Design review: a minibinder for gamma-glutamylcyclotransferase

The target is gamma-glutamylcyclotransferase from a Dothideomycetes fungus, possibly one domain of the full protein. Enzymes of this family release 5-oxoproline from gamma-glutamyl compounds. The structures are modelled and the outcomes rest on predicted interface scores, not measured affinities, so whether any of these designs binds is unknown.

The site mixes helices, strands and loops. It is rich in arginine and aromatic residues, with a few acidic side chains among them. The binder is a 63-residue helical minibinder.

Target sequence: MALTQAPFSTPTIYFGYGSNLWLHQMSLRCPTSTYLGVARLSHYTWLINDRGYANVVKNAPDSESYSDQVYGLVYSLLLEDEKRLDRNEGVPDAYTRELVTCELWPSDTHSKVNTSSPPAETRSMLVYIDQNRTTPDQPKDEYVYRMNQGIRDAVERGVPEEYVRDVMRKFIPQKDE
Starting binder sequence: MEGMTIEELIEAAYEFVANADMDEEGEEEAFAFIERIFENRDKIPPEQYEDLLLQLSFFIPDP

Structure prediction before any mutation:
């Protein structure tokens, strides 16, 4: 008995869809996090809300949104980083913790996944969602910079360029600097 | 923040990061610093601007 330790708490699987696509930012916010791959969250629309930051809004069954899928990057979080991230995301007032089933293309080498192929698995993931501020608006100017860094990292890992072009660029102008 | 030189702004921003709480008041103050360094980004070394932005942005809810 003494030689068998109880399992360390299971890491939380976190789906990032906003500025935490920027790996450098994510590594500073969550130093012990581990990148797990690319995921797709179906039946949500990605937008910038009236705070000027990213959100995902669940589509009604018969809604006619410009998209029905959100792509993002997936990380495992150890407990301390998860607690810090909860505070950073203003839980529960700014964003709430939601457990949502996402489709995963795993990668632990940061190599580009192929989202034209079927996802390898589905998993329940932590998604931060603002259930109250769901109206589209313009991004904060500083957020455009951070989002463009994150978009670059995301595309390099296999988030589809079509998704960026057709969904994210509705809000985040491309900056070549 | 009015009337600060760029060096004073940078120093004040780092002091805020070191001491502030992650709450609604902290978010508002962090955003004010973010706006000021953004307005002056051409006058701040690029690596330092990025470092300040990243540290200040941790006080801003943004997934």
């Amino acid at each position: 008995m003494a030689l068998t330790q109880a399992p360390f708490s299971t890491p939380t699987i976190y789906f990032g869809y906003g500025s935490n696509l920027w790996l450098h930012q994510m590594s500073l916010r969550c130093p012990t996090s581990t990148y797990l791959g690319v995921a797709r969250l179906s039946h949500y629309t990605w937008l910038i809300n009236d705070r000027g930051y990213a959100n995902v809004v669940k589509n009604a069954p018969d809604s006619e949104s410009y998209s029905d899928q959100v792509y993002g990057l997936v990380y495992s979080l150890l407990l301390e980083d998860e607690k810090r991230l909860d505070r950073n995301e203003g839980v529960p007032d700014a964003y709430t913790r939601e457990l949502v089933t996402c489709e995963l293309w795993p990668s632990d080498t940061h190599s580009k996944v192929n989202t034209s192929s079927p996802p390898a698995e589905t998993r329940s993931m932590l998604v931060y969602i603002d259930q109250n501020r769901t109206t589209p608006d313009q991004p904060k100017d500083e957020y455009v910079y951070r989002m463009n860094q994150g978009i670059r990292d995301a595309v390099e890992r296999g988030v589809p360029e079509e998704y960026v072009r057709d969904v994210m660029r509705k809000f985040i102008p491309q900056k070549d600097e | 923040m009015e009337g600060m030189t760029i060096e004073e702004l940078i120093e004040a921003a780092y002091e805020f990061v070191a001491n502030a709480d992650m709450d609604e008041e902290g978010e508002e103050e962090a955003f004010a610093f973010i706006e000021r360094i953004f307005e002056n980004r051409d006058k701040i070394p690029p690596e330092q601007y990025e470092d300040l932005l990243l540290q200040l942005s941790f006080f801003i809810p943004d997934p």

In the starting model, the binder's helix 3 did much of the work. Its Leu54 sat among the target's Trp22, His24, Gln25 and Leu28, while its Phe58 lay against target Arg29, Arg84 and Asn88. On helix 2, binder Glu27 formed a salt bridge with target Arg51. The C-terminal loop, from binder Ile60 to Pro63, ran past target Tyr53, Glu89 and Tyr95. Each variant below is compared with the reference, the best design up to that point.

The first variant made two changes, Arg41→Ile on helix 2 and Ile60→Leu in the C-terminal loop, and scored below the reference. Residue 41 had no lasting target contact before or after. Ile60 had touched target Tyr53; Leu60 lost that contact but kept its backbone hydrogen bond to Asn88. The lost contact may have contributed, though the two changes were not separated. The starting design remained the reference.

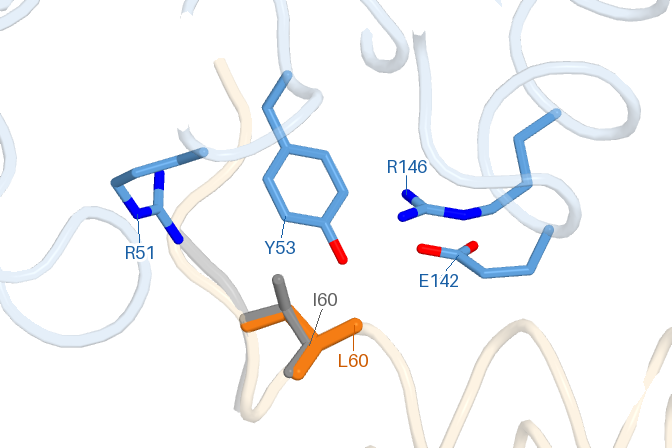
Ile60→Leu, with the old side chain in gray, the new one in orange and target residues Arg51, Tyr53, Glu142 and Arg146 in blue. These views use one predicted model apiece and draw its polar contacts as dashes; the text goes by what most predictions agree on, which may be fewer bonds.

Next came Glu15→Ala on helix 1 and Phe58→Glu on helix 3, which scored about level with the reference. Residue 15 made no lasting contact in either form. Glu58 gave up the aromatic contact with target Arg29 and Arg84, but gained a salt bridge with Arg84 and a hydrogen bond to Asn88. Charge pairing may have made up for the lost aromatic surface. Neither change was carried forward.

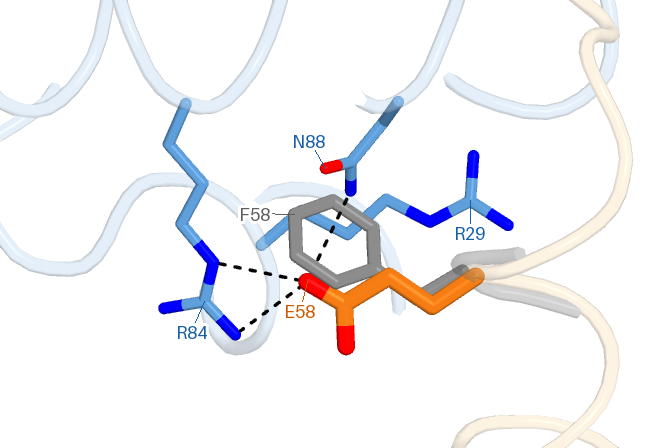
Phe58→Glu beside target residues Arg29, Arg84 and Asn88.

The variant with Tyr49→Trp on helix 3 and Asp62→Ser in the C-terminal loop is expected to be a stronger binder than the reference, and it took over that role. Trp49 showed no lasting contact, as Tyr49 had not. Asp62 had bridged target Arg29 and Arg146 but also sat near the acidic Glu89. Ser62 gave up both salt bridges, kept a hydrogen bond to Arg146 and stayed against Tyr53 and Tyr143. Relief from repulsion by Glu89 is a possible reason. The binder's Glu27 also lost its salt bridge with Arg51, while its Asp21 gained one there.

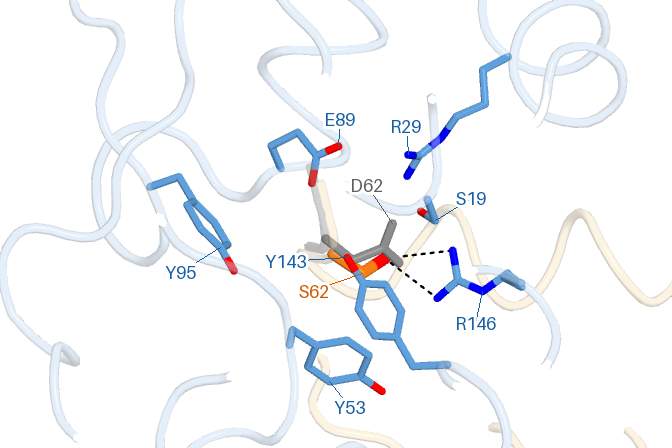
Asp62→Ser among target residues Ser19, Arg29, Tyr53, Glu89, Tyr95, Tyr143 and Arg146.

Three changes followed: Met22→Tyr in the loop before helix 2, and Leu56→Val and Phe58→Glu on helix 3. Together they scored above the reference and were all kept. Met22 had no lasting contact in that reference, whereas Tyr22 lay against target Arg87 and Asn88. Glu58 again paired with Arg84, in place of Phe58's contacts with Gln25 and Leu28. Residue 56 touched nothing in either form. The binder's Glu27 also regained its salt bridge with Arg51. A larger aromatic at 22 and an acid facing Arg84 both look favorable, but their shares cannot be separated.

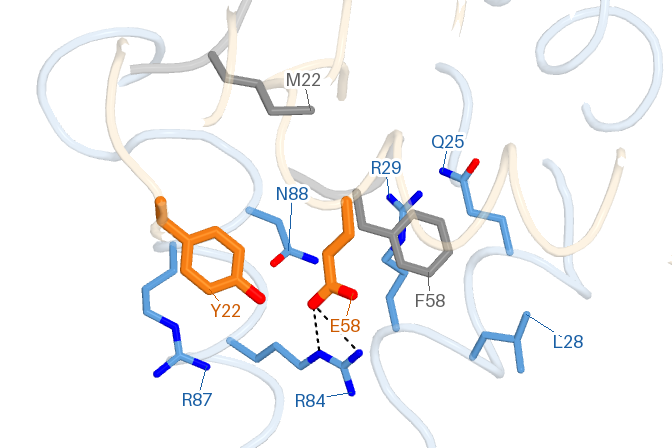
Met22→Tyr and Phe58→Glu near target residues Gln25, Leu28, Arg29, Arg84, Arg87 and Asn88.

Leu54→Met, Ser57→Asn and Glu58→Lys, all on helix 3, made the modelled interaction much weaker. Met54 kept its contacts with target Trp22, Gln25 and Leu28 but lost a backbone hydrogen bond to Arg29. Asn57 exchanged a hydrogen bond to Arg29 for ones to Glu142 and Arg146. Lys58 lost the salt bridge with Arg84 and only grazed Asn88. A positive charge cannot pair with an arginine, which may be part of the drop. The reference stayed as it was.

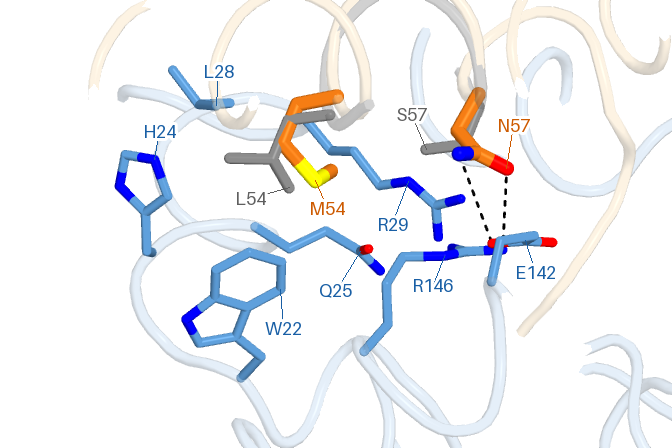
Leu54→Met and Ser57→Asn near target residues Trp22, His24, Gln25, Leu28, Arg29, Glu142 and Arg146.

Tyr22→Met and Ser62→Asp, both in loops, produced a variant that scored far below the reference, and neither was kept. Met22 lost the contacts with target Arg87 and Asn88. Asp62 recovered its salt bridges with Arg29 and Arg146, but again lay near Glu89. The binder also settled differently on the target, losing Glu27's salt bridge with Arg51 and Phe31's contacts with Tyr53 and Lys140. The lost aromatic contact and the returning repulsion may both have counted.

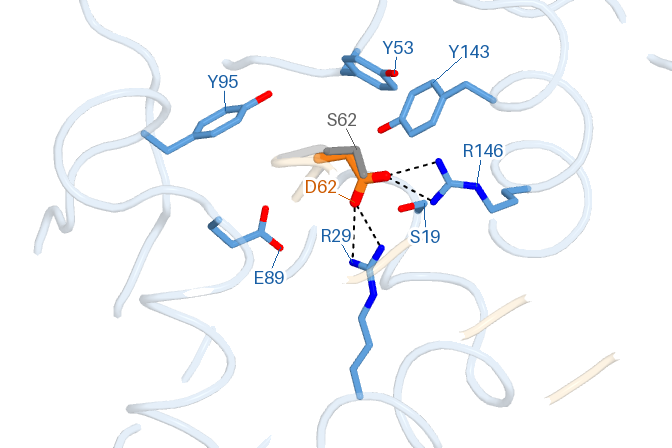
Ser62→Asp among target residues Ser19, Arg29, Tyr53, Glu89, Tyr95, Tyr143 and Arg146.

With Phe38→Met on helix 2 and Gln55→Arg on helix 3, the variant scored above the reference and replaced it. Met38 kept its contacts with target Asp141 and Glu142 but lost Tyr145, which the binder's Arg41 now touched. Arg55 reached Leu28, where Gln55 had made no lasting contact. That added contact may have helped, but the contacts do not show which change mattered.

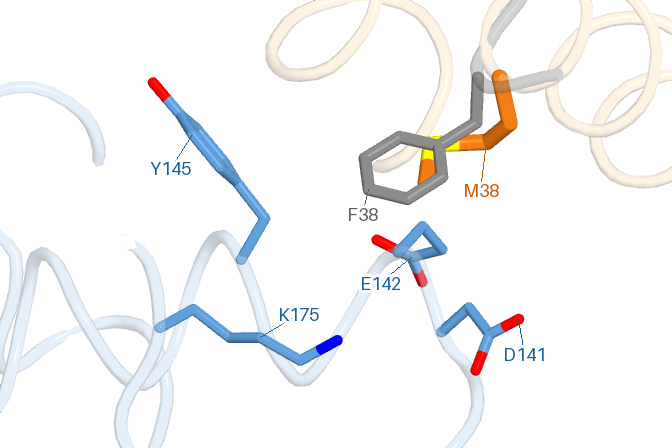
Phe38→Met near target residues Asp141, Glu142, Tyr145 and Lys175.

Glu27→Val on helix 2, with Leu54→Phe and Glu58→Val on helix 3, is expected to give a much weaker binder, so the reference held. Val27 lost the salt bridge with target Arg51, and Val58 lost the one with Arg84. Phe54 kept Trp22 and Leu28 but no longer touched His24 or Gln25. The likeliest common thread is the loss of two acids that had faced arginines.

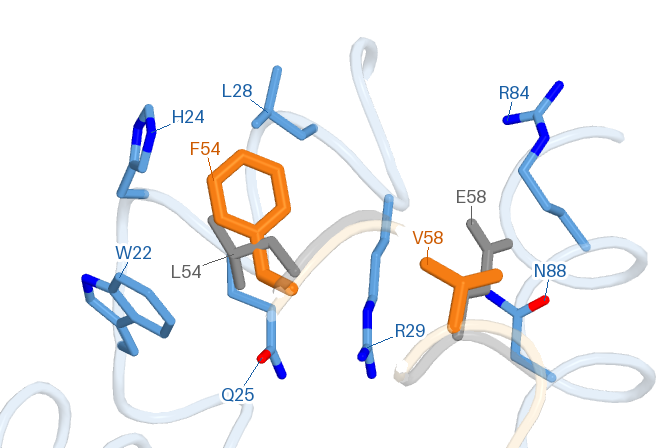
Leu54→Phe and Glu58→Val near target residues Trp22, His24, Gln25, Leu28, Arg29, Arg84 and Asn88.

Leu53→Ile and Glu58→Asp, both on helix 3, left the score about unchanged, and neither was adopted. Ile53 still touched target Glu142 but exchanged Tyr145 for Arg146. Asp58 kept the salt bridge with Arg84 and added one with Arg29. Both changes preserved the character of the side chain, which may explain the small effect.

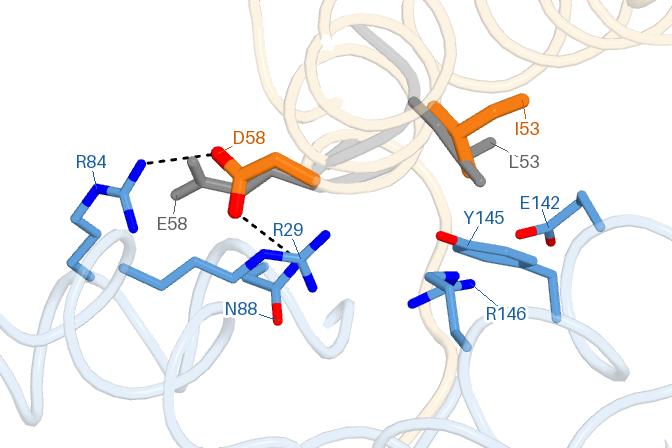
Leu53→Ile and Glu58→Asp near target residues Arg29, Arg84, Asn88, Glu142, Tyr145 and Arg146.

Trp49→Ile on helix 3, Pro61→His and Ser62→Ile in the C-terminal loop made a variant that scored far below the reference, which did not change. Ile49 still touched target Tyr145. Pro61 had lain against Glu89, Gly90, Ala94 and Tyr95; His61 left them for Arg87. Ile62 lost the contact with Tyr143 and the hydrogen bonds to Ser19, Glu89 and Arg146. Its side chain cannot form hydrogen bonds, a plausible part of the cost. The binder's Tyr22 and Glu27 also lost their main contacts.

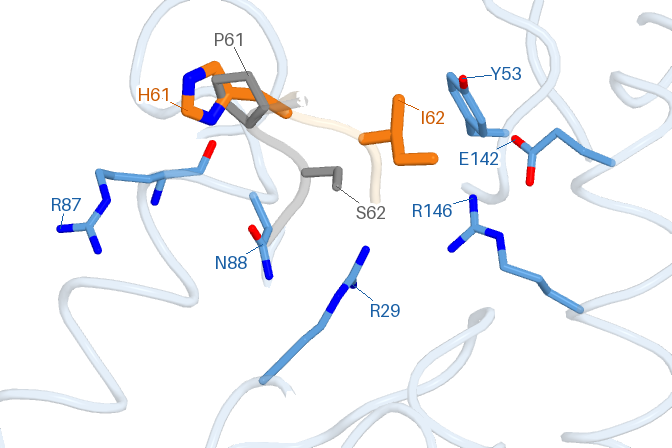
Pro61→His and Ser62→Ile near target residues Arg29, Tyr53, Arg87, Asn88, Glu142 and Arg146, with the old binder laid onto the new pose.

Two changes on helix 2, Glu27→Asp and Arg41→Ile, made the modelled interaction much weaker and were dropped. Asp27 bridged target Arg87 instead of Arg51, and the binder's Tyr22 lost its place against Arg87 and Asn88. Ile41 touched Glu142 rather than Tyr145. The shorter acid at 27 may no longer reach Arg51 well.

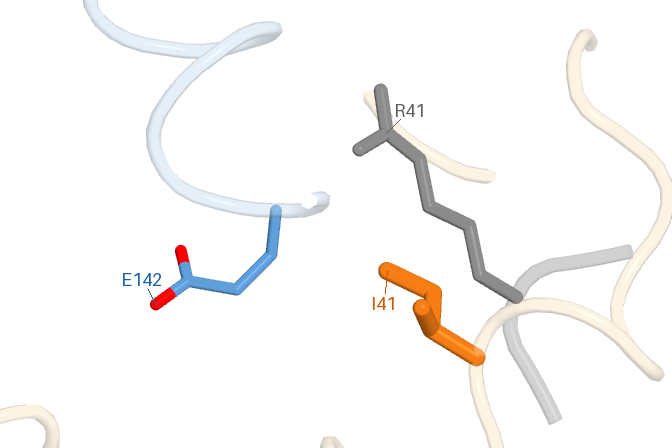
Arg41→Ile near target residue Glu142, with the old binder laid onto the new pose.

Tyr22→Gly and Ser62→Glu, both in loops, scored below the reference and were not kept. Gly22 touched nothing, leaving target Arg87 and Asn88 without their aromatic partner. Glu62 gained salt bridges with Arg29 and Arg146 and stayed against Tyr53 and Tyr143. The lost contact at 22 offers the simpler explanation, since the new contacts at 62 look favorable on paper.

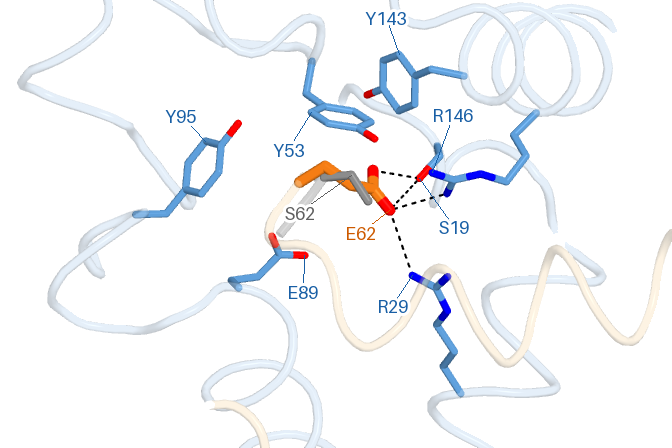
Ser62→Glu among target residues Ser19, Arg29, Tyr53, Glu89, Tyr95, Tyr143 and Arg146.

Glu27→Arg on helix 2 and Glu58→Gln on helix 3 are expected to weaken binding greatly, and the reference was retained. Arg27 made no lasting contact. Gln58 kept only a backbone hydrogen bond to target Asn88. The binder shifted on the target, and its Phe31 lost Tyr53 and Lys140. Both changes removed a negative charge that had faced an arginine, a likely contributor.

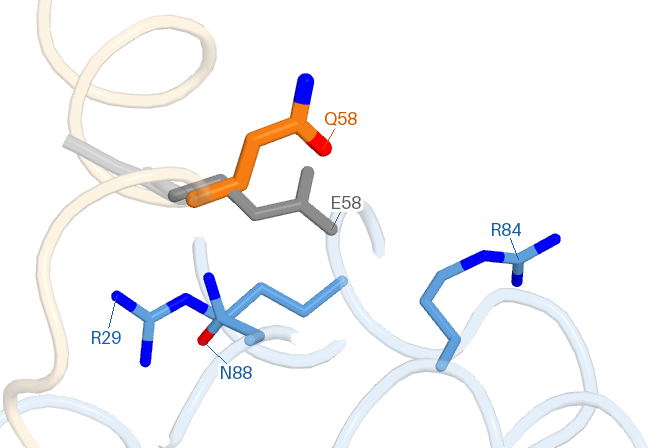
Glu58→Gln near target residues Arg29, Arg84 and Asn88.

Glu8→Gln on helix 1, Tyr22→Lys in the loop and Arg36→Gly on helix 2 gave a variant that scored below the reference, so none was adopted. Residues 8 and 36 had no lasting contact in either form. Lys22 formed a hydrogen bond to target Asn88 but sat close to Arg84. Repulsion between the two positive charges, along with the lost aromatic ring, may account for some of the drop.

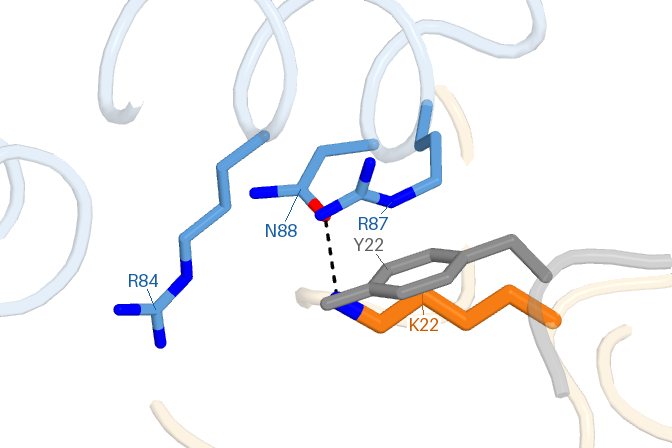
Tyr22→Lys near target residues Arg84, Arg87 and Asn88.

Phe31→Ile on helix 2 and Leu53→Glu on helix 3 scored below the reference, and both were left out. Ile31 lost target Lys140 and kept only a marginal contact with Tyr53. Glu53 gained a salt bridge with Arg146 but came close to the acidic Glu142. That repulsion and the smaller side chain at 31 are both possible causes.

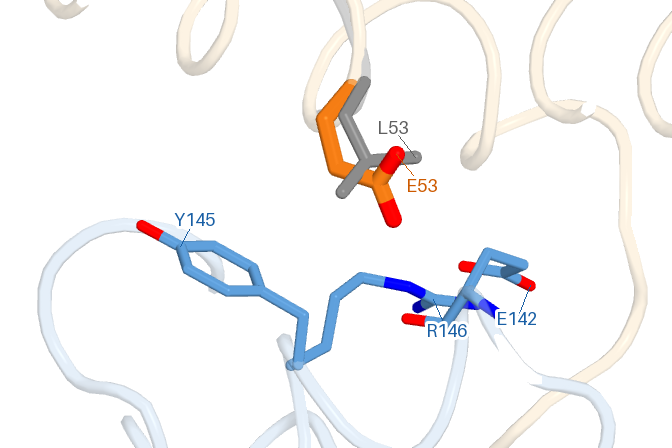
Leu53→Glu near target residues Glu142, Tyr145 and Arg146.

Glu27→Asp on helix 2, with Leu54→Phe and Glu58→Lys on helix 3, made a variant that scored far below the reference, which stood. Asp27 hardly met target Arg51. Phe54 lost Trp22 and His24 while gaining Arg29, and Lys58 lost the salt bridge with Arg84. Weaker charge pairing at 27 and 58 is the plainest reading.

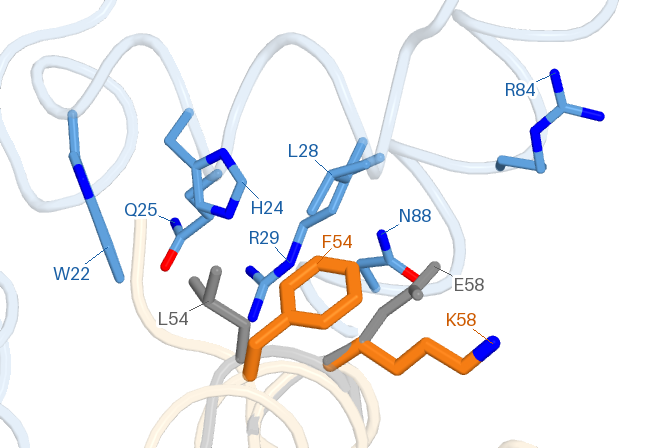
Leu54→Phe and Glu58→Lys near target residues Trp22, His24, Gln25, Leu28, Arg29, Arg84 and Asn88.

Leu53→Phe on helix 3 and Pro61→Arg in the C-terminal loop are expected to give a weaker binder, and neither was carried forward. Phe53 touched more of the target, adding Trp22 and Arg146. Arg61 kept its backbone hydrogen bond to Arg51 but lost Glu89, Ala94 and Tyr95, and its positive charge lay near Arg51. That repulsion may have outweighed the extra contacts at 53.

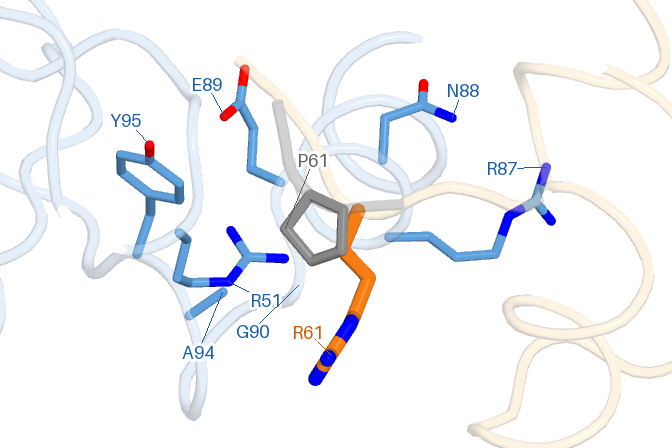
Pro61→Arg near target residues Arg51, Arg87, Asn88, Glu89, Gly90, Ala94 and Tyr95.

The best design overall is therefore the variant that brought in Met38 and Arg55. It differs from the start by Met22→Tyr, Phe38→Met, Tyr49→Trp, Gln55→Arg, Leu56→Val, Phe58→Glu and Asp62→Ser, and it is predicted to bind far better than the starting design.

Final binder sequence: MEGMTIEELIEAAYEFVANADYDEEGEEEAFAFIERIMENRDKIPPEQWEDLLLRVSEFIPSP

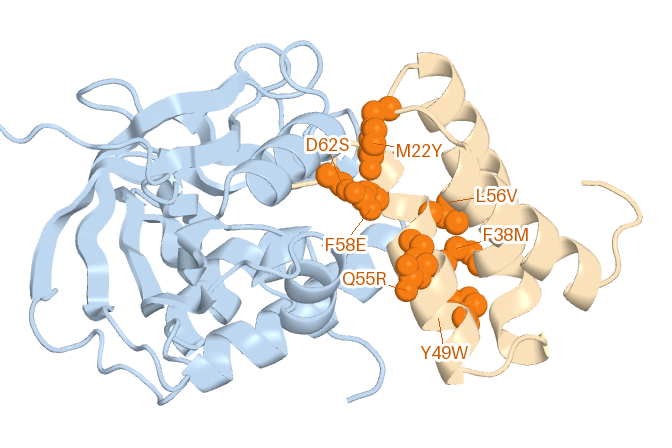
The whole final complex, with the target in pale blue, the binder in pale orange and the side chains that differ from the start as orange spheres.

What this target seems to want is acid facing its arginines, with well-fitted nonpolar and aromatic contacts around them. At binder position 58, the predictions favor Glu or Asp opposite target Arg84; every variant that put Lys, Val or Gln there fell far below its reference, though always alongside other changes. At 27, they favor Glu opposite Arg51, as Asp, Val and Arg all came with large drops, again in company. At 22, Tyr against Arg87 and Asn88 is favored over Met, Gly or Lys.

Leu54 is best left alone, since both Met and Phe came with large losses. Position 53 appears to tolerate Ile, while Glu and Phe appeared only in weaker variants. In the C-terminal loop, the predictions favor Pro61 beside Glu89 and Tyr95, and a small polar Ser62; Asp, Glu and Ile at 62 all scored lower, although none was tested alone. The main things to avoid are positive charge near Arg51 or Arg84, and acid close to Glu89 or Glu142. Single changes at 22, 27, 58 and 62 would show how much each position contributes.